Binder design against a NifX-family protein

The target is a predicted Fe-Mo cluster-binding protein of the NifX family from Clostridiaceae, possibly a single domain of it.

Target sequence: MKICITSTQDNKDSLVDLRFGRCQYFAIYDDEAKEFDFIPNPGIKSMQGAGITAAQEIINMKIDVVITGKLGPNAMKLLKGSDIKIYSLEKATIQEAVKSFKENNLTEVTSSVPAHFGMGGRS

Starting minibinder: EEEEELIEEITTEAILFFIRFKKRNEGSNISVMMRLFLRAYRRFIRRMYRRLRRQLGGRMSEEEIRRIMDRAAALAERTILRMFRGLQ

All structures and binding effects here are computed estimates that only experiments could confirm.

Round 1 edits the starting design, changing Glu4 to Asp in helix 1 and Met48 to Leu in helix 2. Neither original residue has a steady target contact. With both in place, the target is predicted to be engaged better. The backbone of Asp4 hydrogen bonds to target Gln48, and Leu48 rests against the target's loop residue Phe117, while binder Leu75 loses its packing with target Gln48. Leucine suits an aromatic ring, but either edit could explain the gain. This design becomes the reference.

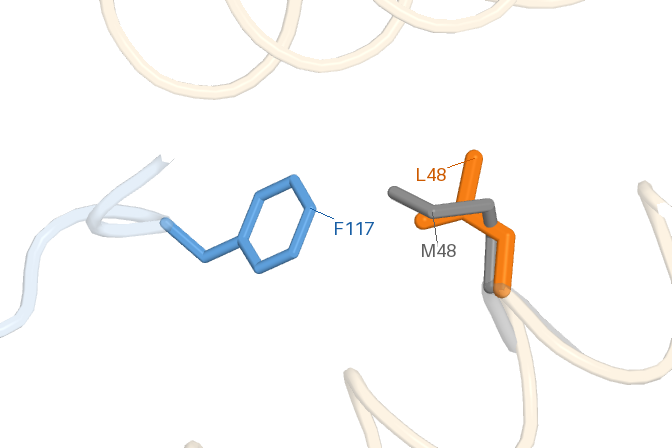
Met48 to Leu near target Phe117, with the old binder laid onto the new pose, the old side chain gray, the new one orange and the target blue. Here and below, any dashes link polar atoms that lie close in one sampled model; the discussion ignores those that don't recur across predictions.

Round 2 changes Glu5, which has no steady contact, to Ser, and Leu48, which meets target Phe117, to Val. The variant performs worse than the reference in the prediction. Neither new residue holds a contact, and the salt bridge from binder Glu13 to target Lys77 disappears, though binder Ile15 gains target Gln56. Valine may be too short to reach the ring, but the edits are not separated.

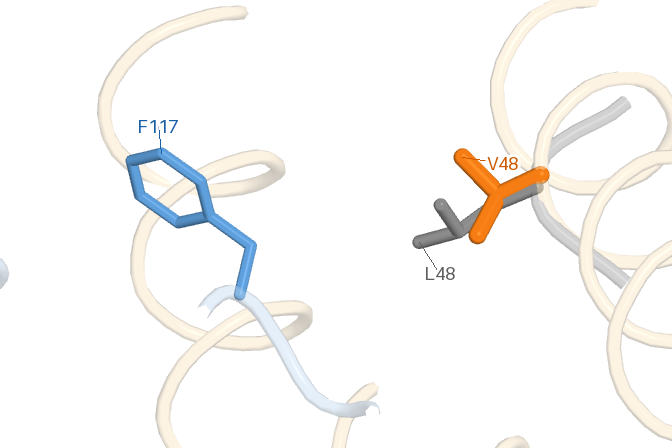
Leu48 to Val, with target Phe117.

Round 3 changes Glu9 to Gly. The glutamate lies against target Ala115 and Phe117 and hydrogen bonds to the backbone of His116 and Phe117. Predicted affinity comes out behind the reference. Glycine only grazes target Asn74 and Met119. Removing the side chain probably releases the loop, and glycine may also loosen helix 1.

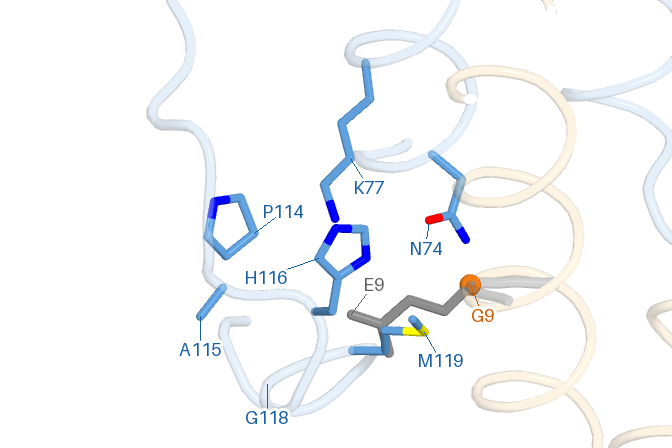
Glu9 to Gly, with target Asn74, Ala115, His116 and Met119.

Round 4 changes Leu75 in helix 3, which only brushes target Gln48, to Phe. The result is a large improvement in predicted binding. The ring settles against target Gly49 and Ile52. Glycine leaves room for a flat group to approach the backbone, and isoleucine offers a nonpolar partner, so the larger side chain likely covers surface that leucine cannot reach. This design becomes the reference.

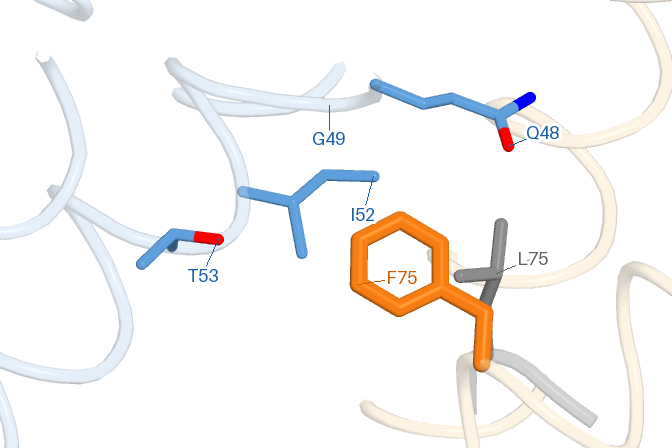
Leu75 to Phe, with target Gln48, Gly49, Ile52 and Thr53.

Round 5 changes Ile15, which sits against target Leu78, to Leu. With leucine in place, the modelled binder engages the target less well than the reference. The Leu78 contact survives, so the contacts do not explain the loss. Isoleucine's branch near the backbone may simply fit better.

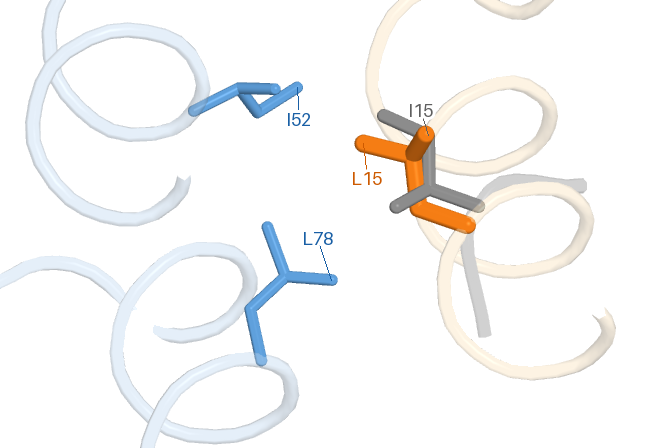
Ile15 to Leu, with target Ile52 and Leu78.

Round 6 changes Glu9 to Asp and Arg51 to Glu. In this reference Glu9 only skims target Asn74, His116 and Phe117, while Arg51 leans on Phe117. The variant is predicted to perform on par with the reference, which stays. Asp9 hydrogen bonds to target Asn74 and the backbone of His116 and Phe117, and both new residues touch Phe117, with Glu51 also reaching Met119. The new bonds may only repay the cost of shedding water, or the edits may offset each other.

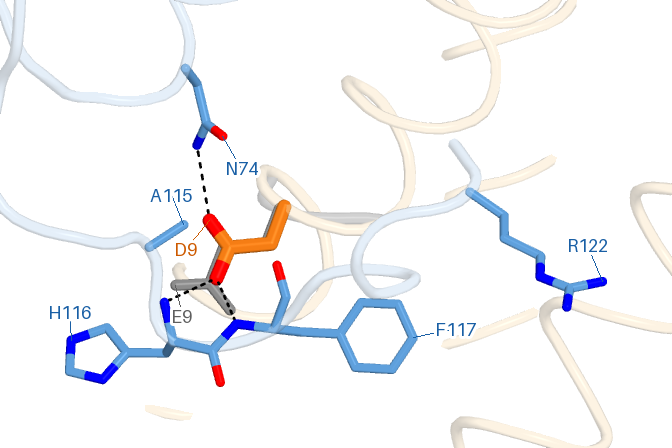
Glu9 to Asp, with target Asn74, His116 and Phe117.

Round 7 changes Ile7, in slight contact with target Gln48, to Asn. Computed affinity comes out far behind the reference. Asn7 hydrogen bonds to that glutamine, and the binder's first residues pick up target His116, Phe117 and Met119. However, binder Glu8 loses target Gln48, binder Leu52 loses Phe117, and Phe75 loses Gly49. Such scattered changes suggest that isoleucine helps hold the binder's helices in position.

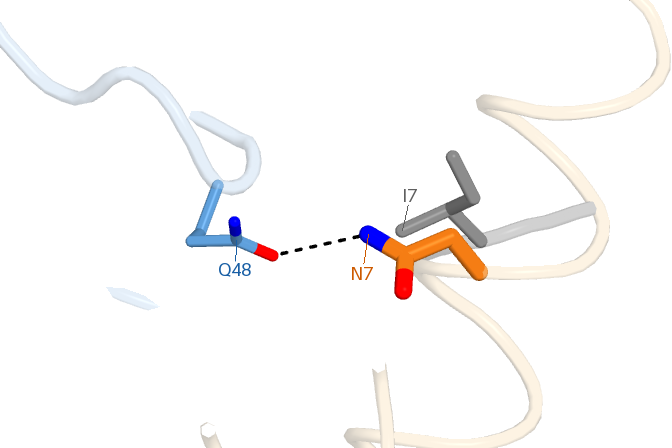
Ile7 to Asn, with target Gln48.

Round 8 pairs Glu9 to Asp with Ile45 to Leu. Glu9 lightly touches target Asn74, His116 and Phe117, and Ile45 in helix 2 has no steady contact. The prediction is a large decline in binding. Asp9 again bonds to Asn74 and meets His116 and Phe117, though without the backbone bonds. Leu45 stays off the target, and binder Arg82 gains a salt bridge to target Glu57. Since round 6 tolerates Asp9, disturbed packing inside the binder at 45 is plausible, unless Glu51 compensates in that round.

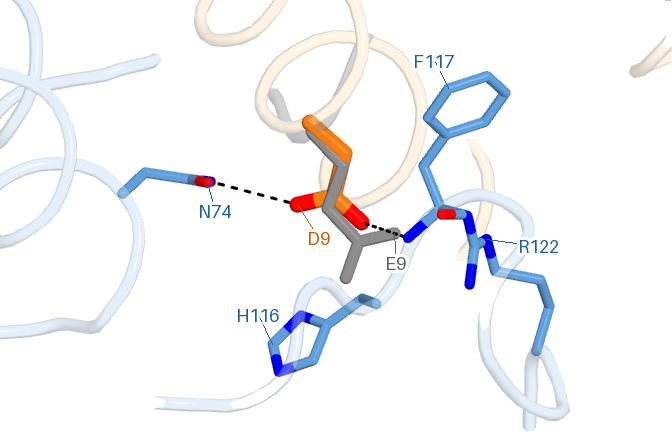
Glu9 to Asp, with target Asn74, His116, Phe117 and Arg122.

Round 9 changes Glu5, which has no lasting target contact, to Met. The target is expected to be engaged about as well as by the reference. Methionine finds no steady partner either, so the charge here seems dispensable. The edit is not kept.

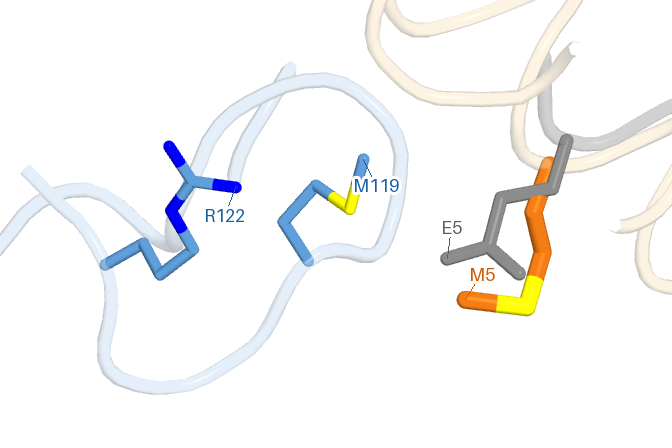
Glu5 to Met, with target Met119 and Arg122.

Round 10 changes Glu13 to Tyr and Leu52 to Gln. Both original residues touch target Phe117, and Glu13 forms a salt bridge with target Lys77. The variant performs on par with the reference in the model and is set aside. Tyr13 only grazes Lys77, and Gln52 has no steady contact. The lost interactions may be peripheral, with other binder residues still covering Phe117.

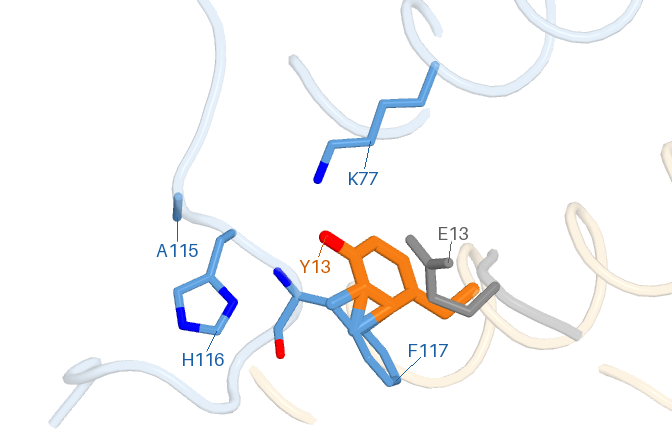
Glu13 to Tyr, with target Lys77, His116 and Phe117.

Round 11 changes Leu16 to His and Lys23 to Arg. Leu16 lies against target Lys77 and Leu78, while Lys23 bonds to the backbone of target Gly81 and pairs with Asp83. Predicted affinity comes out even, and the reference stands. Arg23 keeps both interactions, as fits another long, positive side chain. His16 keeps only Lys77, but binder Ile19 now packs against Leu78 and Gly81, perhaps making up the difference.

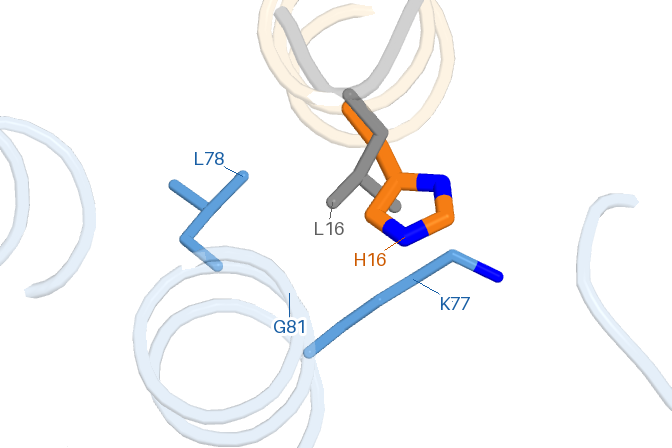
Leu16 to His, with target Lys77, Leu78 and Gly81.

Round 12 changes Ile19 to Asn and Gln55 to Tyr. Ile19 lightly touches target Ile59, Leu78, Gly81 and Ser82, and Gln55 brushes Phe117. Together the edits bring a steep decline in predicted binding. Asn19 bonds to target Gln56 and Tyr55 meets Phe117, but binder Lys23 loses its bond to Gly81. An amide may suit this largely nonpolar patch poorly, though the tyrosine could also be responsible.

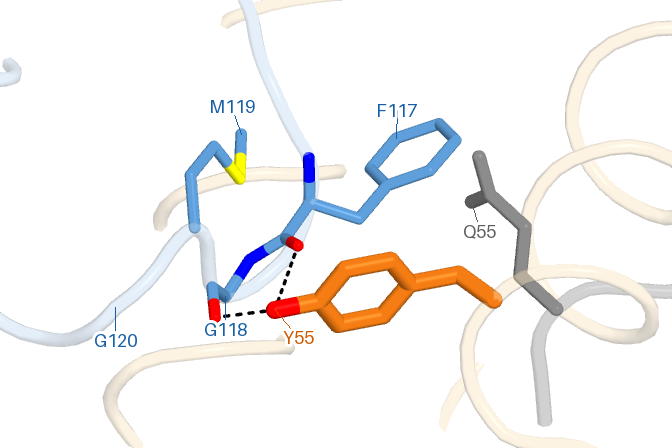
Gln55 to Tyr, with target Phe117 through Gly120.

Round 13 changes Glu8 to Ser. The glutamate lies along target Gln48, Gly49 and Ile52 and bonds to the Gly49 backbone. With serine in place, predicted engagement is worse than for the reference. Ser8 only skims target Ile52 and Asn74, and binder Glu13 loses its salt bridge. Serine is probably too short to supply either the packing or the backbone bond.

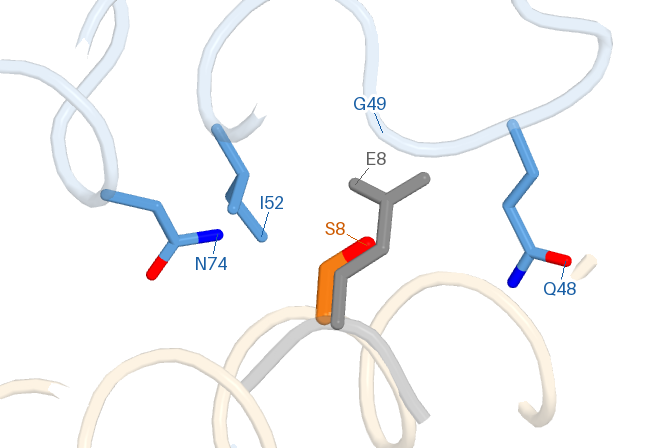
Glu8 to Ser, with target Gln48, Gly49, Ile52 and Asn74.

Round 14 changes Glu5, without a steady partner in the reference, to Arg. The variant is computed to perform on par and is not adopted. Arg5 bonds to the backbone of target Gly120, and binder Arg71 bonds to target Gln48. These bonds may add little because they lie at the interface's edge, where water competes.

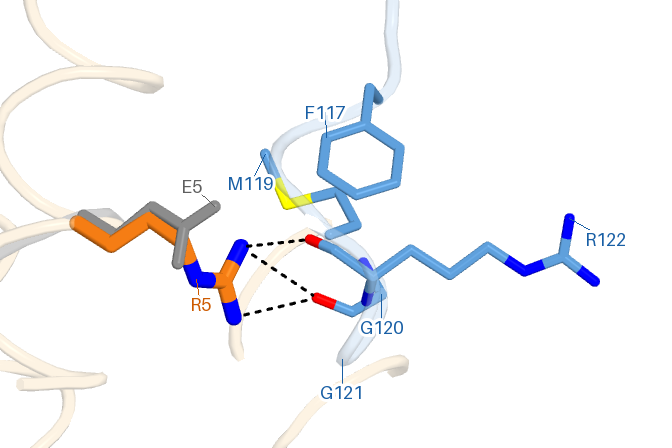
Glu5 to Arg, with target Phe117, Met119, Gly120 and Arg122.

Round 15 changes Leu6, which grazes target Phe117, to Phe, and Arg51, which rests on that ring, to Pro. Predicted affinity falls far behind the reference. Phe6 meets target His116 and binder Glu9 bonds to it, but Pro51 hardly reaches Phe117. Proline cannot donate a backbone hydrogen bond and likely distorts helix 2, although its effect is not isolated.

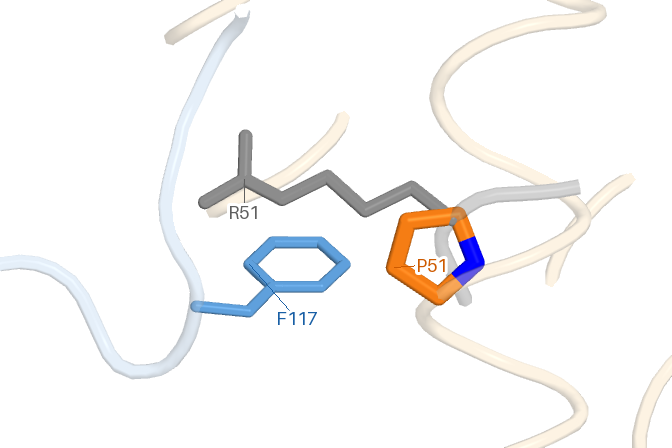
Arg51 to Pro, with target Phe117.

Round 16 changes Ile15, against target Leu78, to Tyr, and Arg51, against target Phe117, to Ile. The outcome is a large decline in modelled binding. Both new residues keep those partners, but the pose shifts. Binder Glu8 leaves target Gln48 and Gly49 for Asn74, and binder Leu6 gains His116. Tyrosine may be too bulky where even leucine is disfavored, though Ile51 may share the cost.

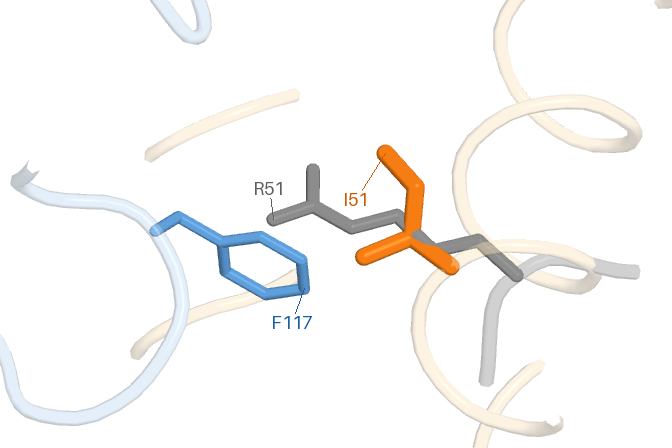
Arg51 to Ile, with target Phe117.

Round 17 changes Ile10, which contacts target Phe117, to Ala. The target is predicted to be engaged about as well as by the reference, which is retained. Alanine still touches the ring, and binder Glu9 gains packing with target Ala115 and a bond to the His116 backbone. Isoleucine's extra bulk appears unnecessary.

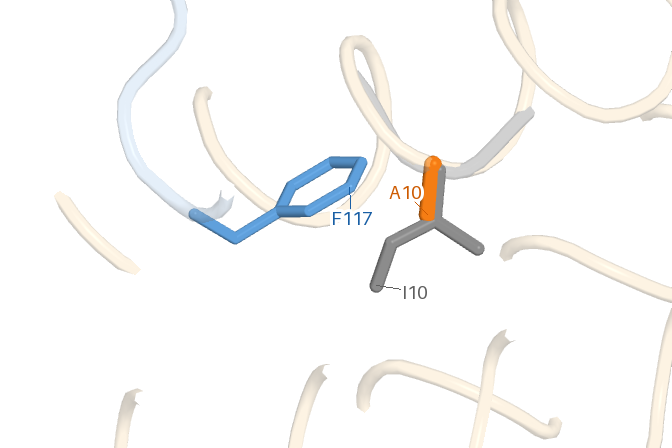
Ile10 to Ala, with target Phe117.

The best design overall comes from round 4 and carries Glu4 to Asp, Met48 to Leu and Leu75 to Phe. It is predicted to bind far better than the start, with a confidently modelled interface.

Final sequence: EEEDELIEEITTEAILFFIRFKKRNEGSNISVMMRLFLRAYRRFIRRLYRRLRRQLGGRMSEEEIRRIMDRAAAFAERTILRMFRGLQ

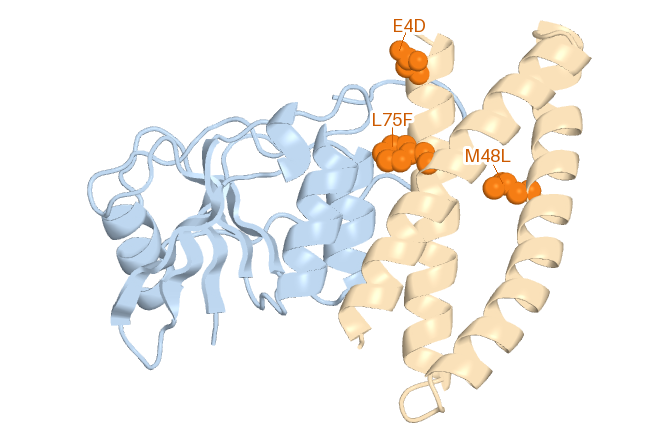
The final complex, with the target pale blue, the binder pale orange and the side chains that differ from the start as orange spheres.

The predictions favor a binder that covers target Gly49 and Ile52 with an aromatic ring at position 75, supported by a glutamate at 8 that reaches the Gly49 backbone. At target Leu78 they favor isoleucine at binder 15, flanked by Thr12 and Leu16. Target Phe117 is surrounded by binder positions 10, 13, 48, 51 and 52, where leucine appears to suit 48 and an acidic side chain at nearby 9 appears preferable to glycine. Lysine or arginine at binder 23 serves target Gly81 and Asp83, while binder Thr79, Arg82 and Met83 cover target Gln56, with the methionine also reaching Ile59.

Binder positions 5 and 10 tolerate the changes tried, and 13, 16 and 52 do so in paired edits. The predictions disfavor shortening Glu8 and making Ile7 polar. With less certainty, because the edits come in pairs, they also disfavor asparagine at 19, tyrosine at 15, leucine at 45 and proline in helix 2. Added hydrogen bonds alone are no reliable route to better predicted binding, and the clearest gain comes from closer nonpolar packing.